# Fitting a minibinder to an L,D-transpeptidase surface

A surface that mixes exposed rings, charged side chains and open loop backbone poses a chemical problem: a binder must cover the nonpolar groups without leaving the polar ones deprived of partners. Such a site, on an L,D-transpeptidase family protein from Sphingomonas, was the target for a 92-residue minibinder. Every structure and binding effect described here was predicted by computation, not measured.

Target sequence: MKRLLIACTAVALLSGCETSPGPYRDIAVAPPAPVIDNPLTTAAEREAAAKFGGTALRPGDYRILPAAAIPAKGEVKVLVSLRNQKTYVYKAGQLIAISTSSHGTADHPTDPGQFKILQKKPFHRSNKYSNAPMPHMQRLDKWGRAFHGGVVPGYPASHGCIRLPPKMAKALYGLTKVGDVVEIEA

Starting binder: MSKKELKEYYEELLEKAKKQKEPPKDFMERGEPTEEEKEFLKEYAPIITGSPDPNIIEKIIANPEVYMNSLNQAEEGLDILIEELEEELEKQ

Folding the sequences together gives this model.
């Protein structure tokens, strides 16, 4: 225990306050404000770090467990973190994938909340936006917000849809069914 | 547009995207796009954003790394769209 405490202290001192680029409120002397935790996102990040060796992803990156490590049966649940710009996939209560994602701009926000997949189309073209392709489209609400494959540029760039890297969108499409739960956390 | 025509259209876009990458250091070194590159971005932007944002081209070219990363992702996406259409045409 003393060796673990010394190692944890040394790692914290070496990697603590100065290894995070830019300002971070959780160690700054900013005025304290109530912070509403994102408990699903926090738990997903912890499990992803353990399973994938970290959660730092470049825009367009994703990680999926090998097929042999994915439970053969069980419910699929999807978590979208707007703050982290990431999407997490669970099967049988286990995290099986983490992906970057791009949600709606400030002018066309993606709303937090709990949703269900209402419709799936492997190939769809947007009626509203110049017939843009929406490969592996999975509709979340009656206004047409959906998962689909597209470019994930590293910032919110859509009209409210959640874009996934193209191969990740295809993989998710193959894992989900109509009725599966999607949680969108701020 | 028929599925065959749409596949051919995506194949054309894929070749345009690859051409824009052949001299990627030229764009990175110039700091601004050519008129041909701007015209490609106008055609491609609805595909990647689904939005006719009048400032989308300016946003993309303000960061050449975002432009190149977006092209790489678009090539992957066009490959998948072409594969899906090819598979459906073979089922006929």
């Amino acid at each position: 225990m003393k060796r673990l405490l010394i190692a944890c202290t040394a790692v914290a001192l070496l990697s603590g306050c100065e290894t995070s680029p830019g300002p971070y409120r959780d160690i700054a002397v900013a005025p304290p404000a109530p912070v509403i935790d994102n408990p699903l996102t926090t738990a997903a990040e912890r499990e992803a770090a353990a399973k994938f060796g970290g959660t730092a992803l470049r825009p367009g990156d994703y990680r999926i467990l090998p097929a042999a490590a994915i439970p053969a049966k069980g419910e699929v649940k999807v978590l979208v973190s707007l703050r982290n710009q990431k999407t997490y996939v669970y099967k049988a209560g286990q995290l099986i994938a983490i992906s970057t994602s791009s949600h709606g701009t400030a002018d066309h926000p993606t709303d937090p909340g709990q949703f269900k997949i209402l419709q799936k189309k492997p190939f769809h073209r947007s009626n509203k936006y110049s017939n843009a392709p929406m490969p592996h489209m999975q509709r979340l609400d009656k206004w047409g917000r959906a998962f689909h494959g597209g470019v994930v540029p590293g910032y919110p760039a859509s009209h409210g849809c959640i874009r996934l890297p193209p191969k990740m969108a295809k993989a998710l499409y193959g894992l989900t069914k109509v009725g599966d739960v999607v949680e969108i956390e701020a | 547009m028929s599925k065959k025509e749409l596949k051919e259209y995506y194949e054309e876009l894929l070749e345009k995207a690859k051409k824009q990458k052949e001299p990627p250091k030229d764009f990175m070194e110039r700091g601004e796009p050519t008129e041909e590159e701007k015209e490609f971005l106008k055609e491609y932007a609805p595909i990647i954003t689904g939005s006719p944002d009048p400032n989308i081209i300016e946003k993309i070219i303000a960061n050449p790394e975002v432009y190149m990363n977006s092209l790489n992702q678009a090539e992957e996406g066009l490959d998948i769209l072409i594969e899906e259409l090819e598979e459906e045409l073979e089922k006929q």

At the start, binder helix 1 lay against target Phe123, Arg125 and Pro133. The end of helix 2 and the following loop met target His159 and Arg163, while helix 4 ran from target Pro59 and Val152 to His136 and Lys170. Each variant was made from the best design so far, called the template, and compared with it.

## 1. T49I

The swap T49I strengthened predicted binding. At this helix 2 position, threonine and isoleucine both hydrogen-bonded to target Arg163 through their backbone, so that contact did not explain the gain. The pose shifted, and a nonpolar side chain may have been better suited to nearby target Val151 and Pro153. Ile49 was carried forward.

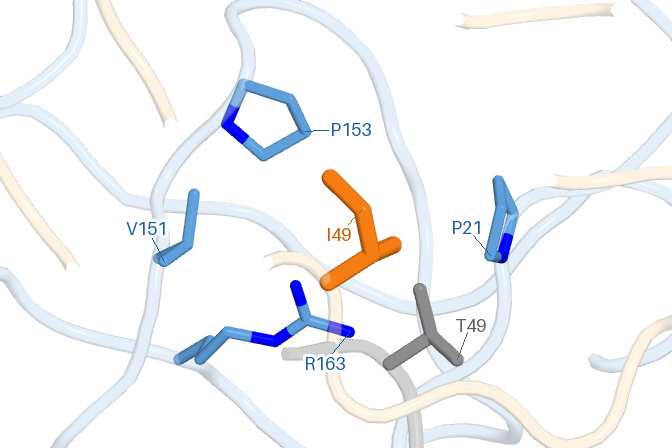
T49I near target Val151, Pro153 and Arg163, with the old binder laid onto the new pose, the old side chain gray, the new one orange and target residues blue. In every panel, a dashed line is a polar contact in that particular model; only those that persist from model to model count as bonds in the text.

## 2. P52E + Q73M + L85A

Predicted affinity decreased with P52E + Q73M + L85A. In the binder's loop, Glu52 only grazed target His159, against which proline had rested. In helix 4, Met73 kept glutamine's packing and reached target Pro166, but could not form its hydrogen bond to the target Val152 backbone. Ala85 lost leucine's contact with target Phe123. The pose also moved, and any of these changes could have mattered. The template was retained.

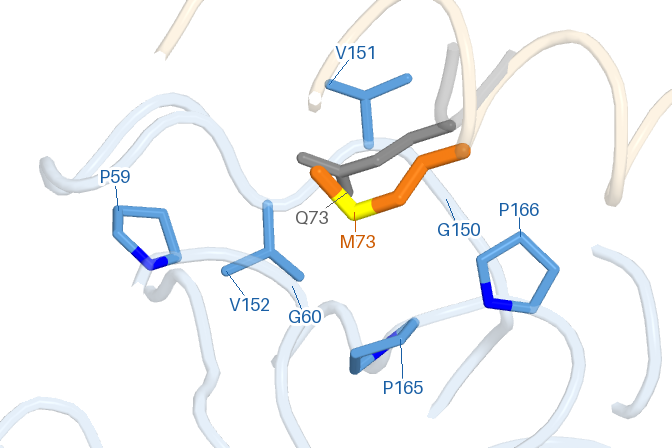
Q73M among target Gly60, Val151, Val152 and Pro166.

## 3. S51M

The calculation favored S51M. Binder Ser51, in the loop, had no stable partner, whereas the longer methionine brushed target Tyr155. The binder settled differently, bringing its Tyr10 onto target Pro133 and its Glu84 and Glu88 onto target Phe123, while other contacts lapsed, including the bond from Ile49 to target Arg163. The gain may have owed more to this rearrangement than to methionine's own light contact. This variant became the template.

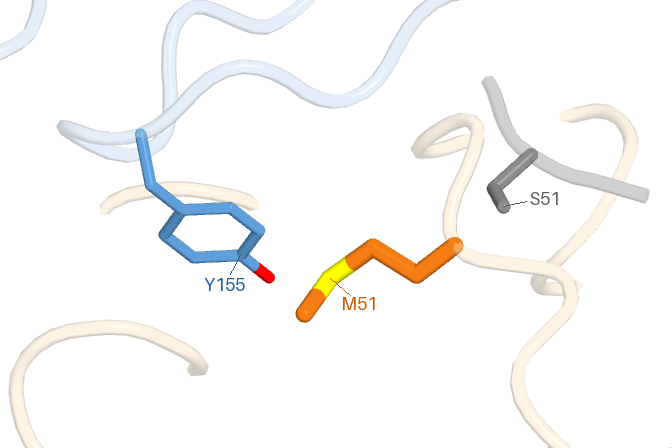
S51M beside target Tyr155, with the old binder laid onto the new pose.

## 4. L85K

With L85K, predicted binding was weaker. Leu85 in binder helix 4 had lain against target Phe123, but lysine found no lasting contact. As the pose shifted, binder Glu84 and Glu88 left that ring too. Alanine had also failed to engage it, suggesting that a sizeable nonpolar side chain suited this position. Leu85 stayed.

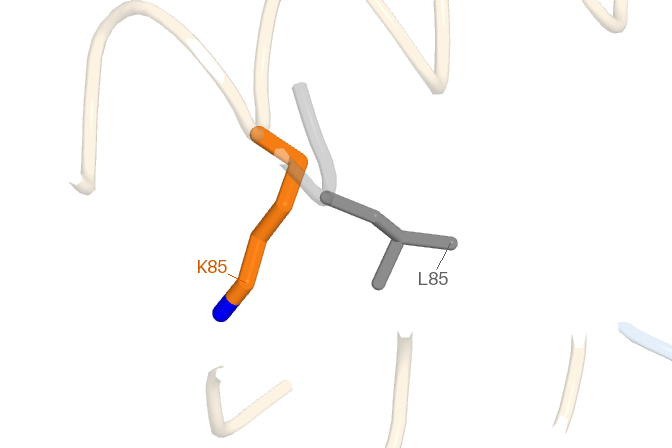
L85K, with the old binder laid onto the new pose and no target residue close enough to draw.

## 5. P52S + N55D + N63D

The combination P52S + N55D + N63D increased predicted affinity. Binder Pro52 had by now only skimmed target His159. Serine, which offers a small hydroxyl group, hydrogen-bonded to target Arg163 and the backbone of target Ala157. Neither Asp55 in helix 3 nor Asp63 in the next loop engaged the target, and binder Glu76 lost its salt bridge to target Lys167. Serine was the likeliest contributor, although its effect was not isolated. All three swaps were kept.

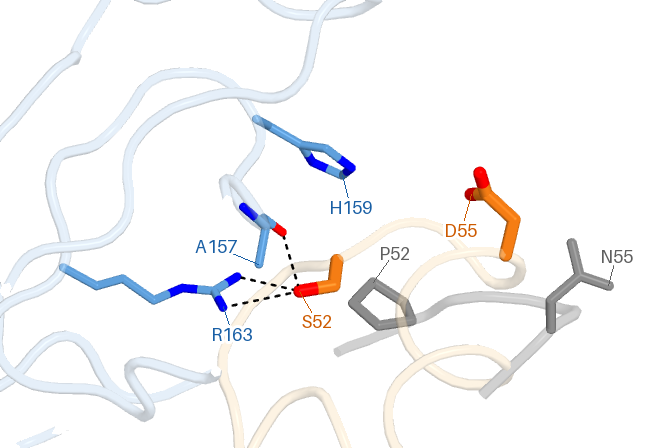
P52S and N55D with target Ala157, His159 and Arg163, the old binder overlaid on the new pose.

## 6. I80A

I80A was disfavored by the calculation. From binder helix 4, isoleucine had covered target Pro166 and Lys167, and alanine reached neither. A proline ring and the hydrocarbon stem of a lysine both offer nonpolar surface, so shortening the side chain probably sacrificed useful packing. The template kept Ile80.

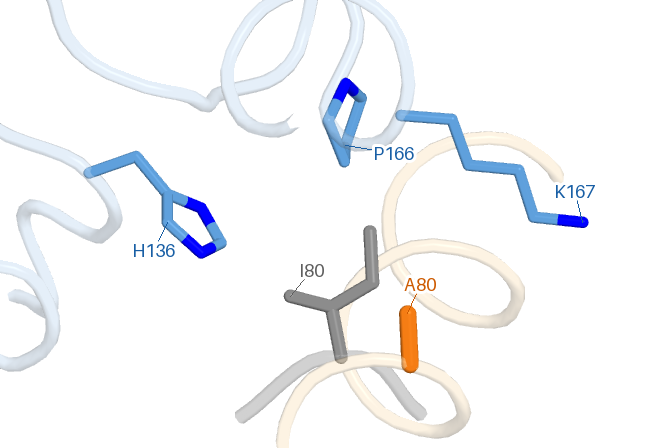
I80A opposite target His136, Pro166 and Lys167.

## 7. E84D

E84D left predicted affinity about the same. Glu84 in binder helix 4 had both leaned on and hydrogen-bonded to target His136. The shorter aspartate kept the bond, lost the packing and formed a salt bridge with target Lys170, which binder Glu83 gave up. One acid apparently stood in for another, and the swap was not adopted.

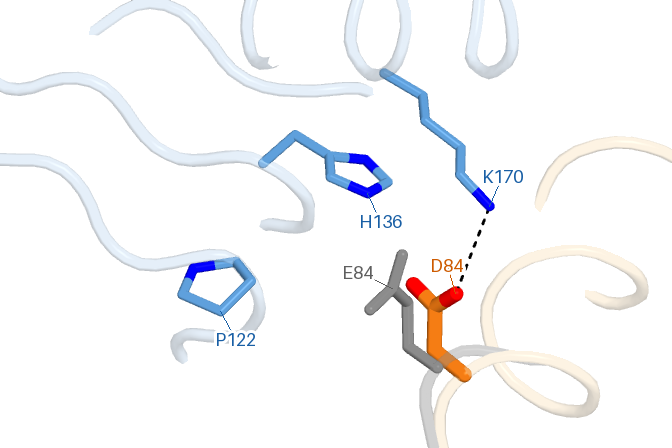
E84D with target Pro122, His136 and Lys170.

## 8. I48V + K59H + E83A

Predicted binding weakened with I48V + K59H + E83A. Valine in helix 2 lost Ile48's faint contact with target Val151, while histidine in helix 3 lay against target Tyr155 as binder Lys59 had. Ala83 in helix 4 removed the salt bridge to target Lys170. Leaving that lysine unpaired was one plausible cost, but the three effects could not be separated. None of the swaps was kept.

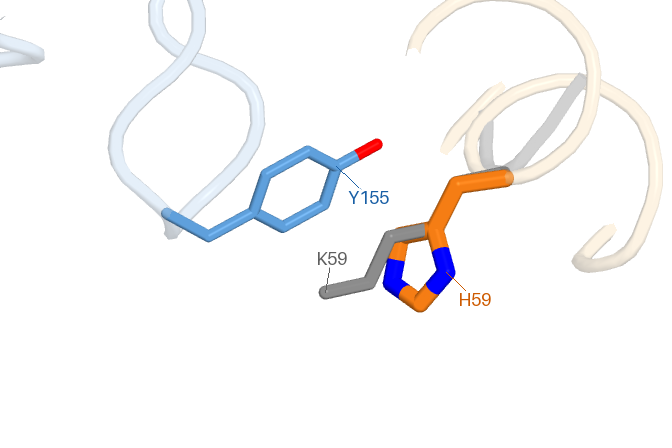
K59H against target Tyr155.

## 9. P24I

The calculation was essentially indifferent to P24I. Neither residue at this binder loop position held a contact with the target. Elsewhere, binder Tyr9 replaced Leu6 against target Phe123 and Arg125, perhaps an even exchange. The template did not change.

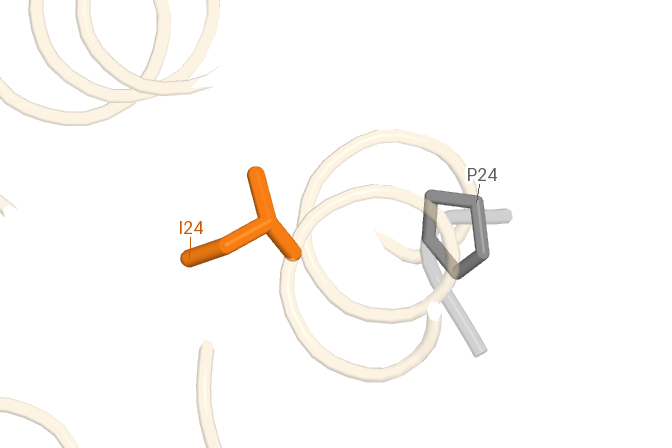
P24I, with the old binder overlaid on the new pose and no target residue near enough to show.

## 10. D53L + V66G + Q73N

Predicted affinity decreased sharply with D53L + V66G + Q73N. Leucine in the loop abolished Asp53's hydrogen bonds to target His108 and His159. In helix 4, glycine removed Val66's packing against target Pro153 and may have loosened the helix. Asn73, a carbon shorter than glutamine, lost the bond to the target Val152 backbone and made only glancing contacts. The pose shifted, no single swap could be blamed, and the variant was set aside.

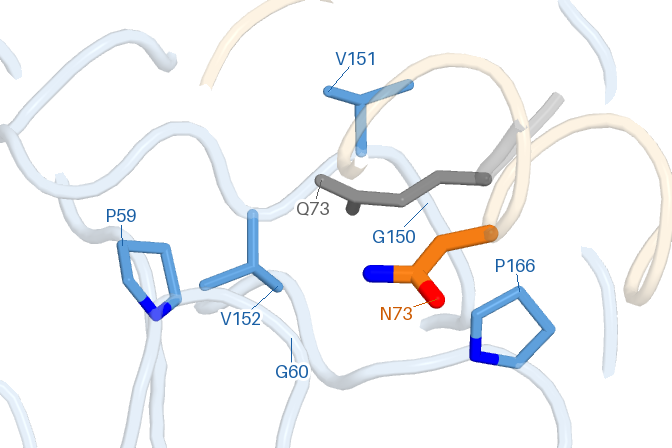
Q73N near target Pro59, Gly60, Val151, Val152 and Pro166.

## 11. P23K + F27M + E84D

P23K + F27M + E84D gave stronger predicted binding. Binder loop positions 23 and 27 had no lasting target contact before or after. Asp84 gave up glutamate's contacts with target His136 and took over the salt bridge to target Lys170 from binder Glu83. Because E84D alone had been neutral, the loop swaps or the combination presumably mattered, though the contacts did not show how. All three entered the template.

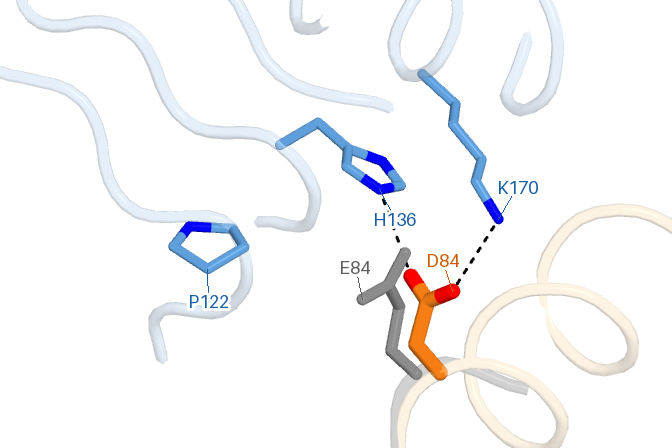
E84D beside target His136 and Lys170.

## 12. M51L + S52P + D84E

The calculation strongly disfavored M51L + S52P + D84E. In the template, Met51 lay against target Tyr129 and bonded through its backbone to target Arg163; leucine merely rested on the arginine. Pro52 reached target Tyr129 but lost serine's hydrogen bonds to target Ala157 and Arg163. Glu84 returned from target Lys170 to His136. Since the two acids had performed alike in variant 7, the loop swaps were the more probable cause. The template stood.

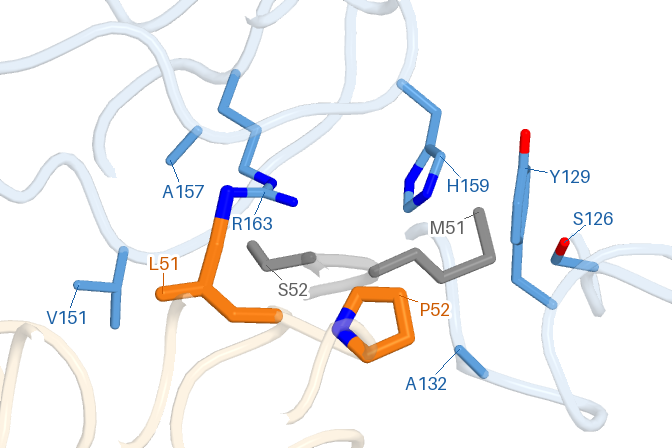
M51L and S52P among target Tyr129, Ala157, His159 and Arg163.

## 13. P46A

Predicted binding was much weaker with P46A. Pro46 in binder helix 2 had only lightly met target Tyr129, Ala132 and Pro133, and alanine still brushed the last two. However, hydrogen bonds disappeared from binder Ile49 to target Val151 and from binder Asp53 to target His108. Proline's restricted backbone may have held the following segment in place, and it remained in the template.

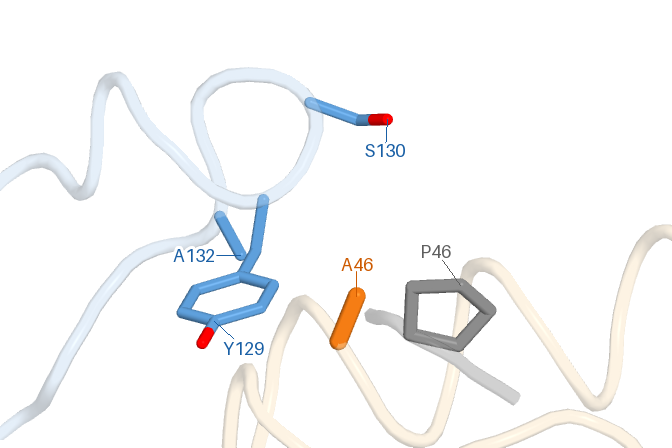
P46A next to target Tyr129, Ser130 and Ala132.

## 14. Y10E

Y10E caused a large decrease in predicted affinity. Tyr10 in binder helix 1 had made marginal contact with target Phe123, Arg125 and Pro133, and glutamate engaged none of them. The pose moved, with binder Leu6 leaving target Phe123 and binder Leu81 leaving target Pro133 and Pro135. The aromatic ring probably supported this nonpolar cluster in a way that a carboxylate could not. Tyr10 was retained.

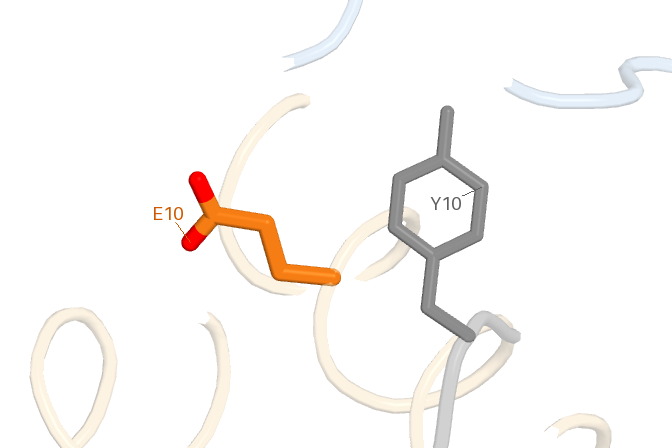
Y10E, with the old binder laid onto the new pose and no target residue within drawing range.

## 15. G50Y

G50Y was heavily disfavored by the calculation. Gly50 in the binder's loop had scarcely met target Arg163, and tyrosine gained a backbone hydrogen bond to it. Yet binder Leu6 lost target Phe123 and Arg125, and binder Ile47 lost target Pro133. The loop may have needed glycine's small size or backbone freedom to seat the neighboring helices. The swap was dropped.

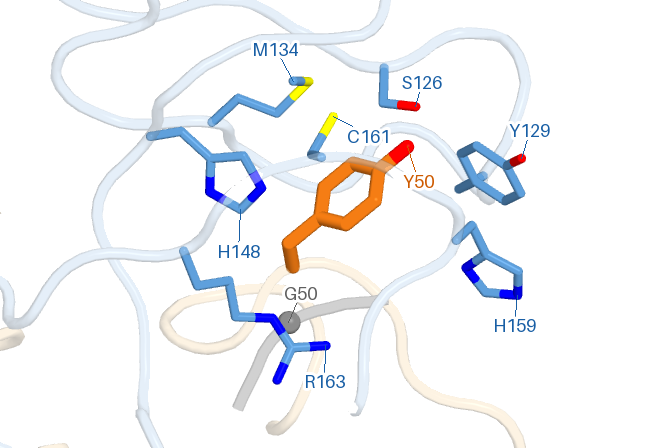
G50Y among target Tyr129, His148, His159, Cys161 and Arg163.

## 16. D53E + S70N + Q73L

D53E + S70N + Q73L made predicted binding far weaker. Binder Glu53 kept aspartate's hydrogen bond to target His159 but not the one to His108. In helix 4, Leu73 exchanged target Val151 and Val152 for Pro165 and Pro166, losing glutamine's hydrogen bond. Asn70, reaching further than serine, lay against target Val151 and bonded to the Val152 backbone instead, but this did not rescue the combination. The template was unchanged.

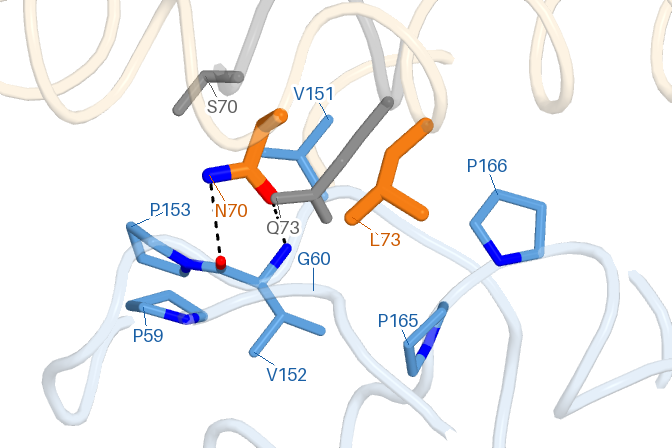
Q73L and S70N with target Gly60, Val151, Val152, Pro165 and Pro166.

## 17. L6N + E65W + N69L

Predicted affinity fell steeply with L6N + E65W + N69L. In helix 1, Leu6 had covered target Phe123 and Arg125, whereas asparagine only grazed the arginine. In helix 4, Trp65 lost glutamate's slight contact with target Arg58, and Leu69 replaced a hydrogen bond to the target Pro59 backbone with simple packing. Mismatched polarity at binder position 6, 69 or both could account for the result. These swaps were not kept.

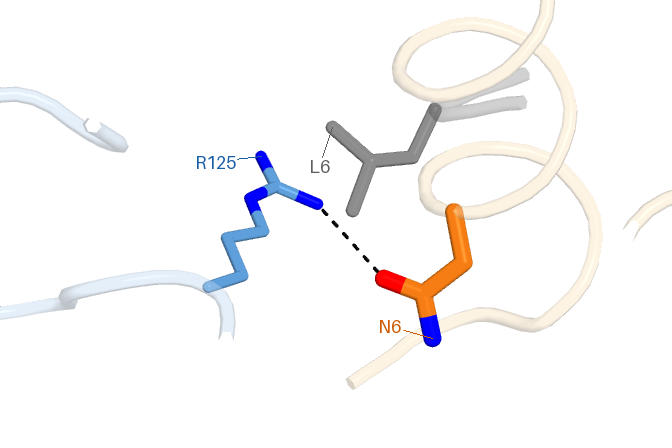
L6N near target Arg125, with the old binder laid onto the new pose.

## What the predictions favored

The best design was variant 11, carrying P23K + F27M + T49I + S51M + P52S + N55D + N63D + E84D. Its predicted binding was far stronger than that of the starting binder, and its interface was modelled with confidence.

Final binder: MSKKELKEYYEELLEKAKKQKEKPKDMMERGEPTEEEKEFLKEYAPIIIGMSDPDIIEKIIADPEVYMNSLNQAEEGLDILIEDLEEELEKQ

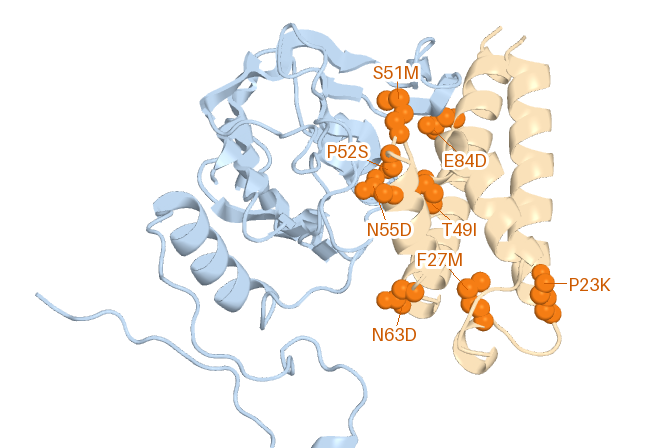
The final complex, with the target pale blue, the binder pale orange and side chains that differ from the start as orange spheres.

In helix 2 and the following loop, the predictions favored nonpolar Ile49 and Met51, which ended up against target Val151 and Tyr129. They also favored keeping Pro46 and Gly50, probably for shape, since replacing either was very costly despite their light contacts. Short polar side chains appeared to suit the next positions, with Ser52 bonding to target Ala157 and Arg163 and Asp53 to target His108 and His159, although both were tested only in combinations. In helix 3, Lys59 and Ile60 lay against target Tyr155.

Along helix 4, the favored designs offered the amides of Asn69 and Gln73 to the target backbone, nonpolar Val66 and Ile80 to target Pro153 and Pro166, and an acid at position 83 or 84 to target Lys170. Binder Leu6 and Leu81 covered the patch around target Phe123, apparently supported by Tyr10 and Leu85. The predictions argued against putting charge at those supporting positions, trimming Ile80 or adding bulk at Gly50. On the evidence of combined swaps, they also disfavored exchanging well-placed hydrogen-bonding side chains for hydrophobic ones.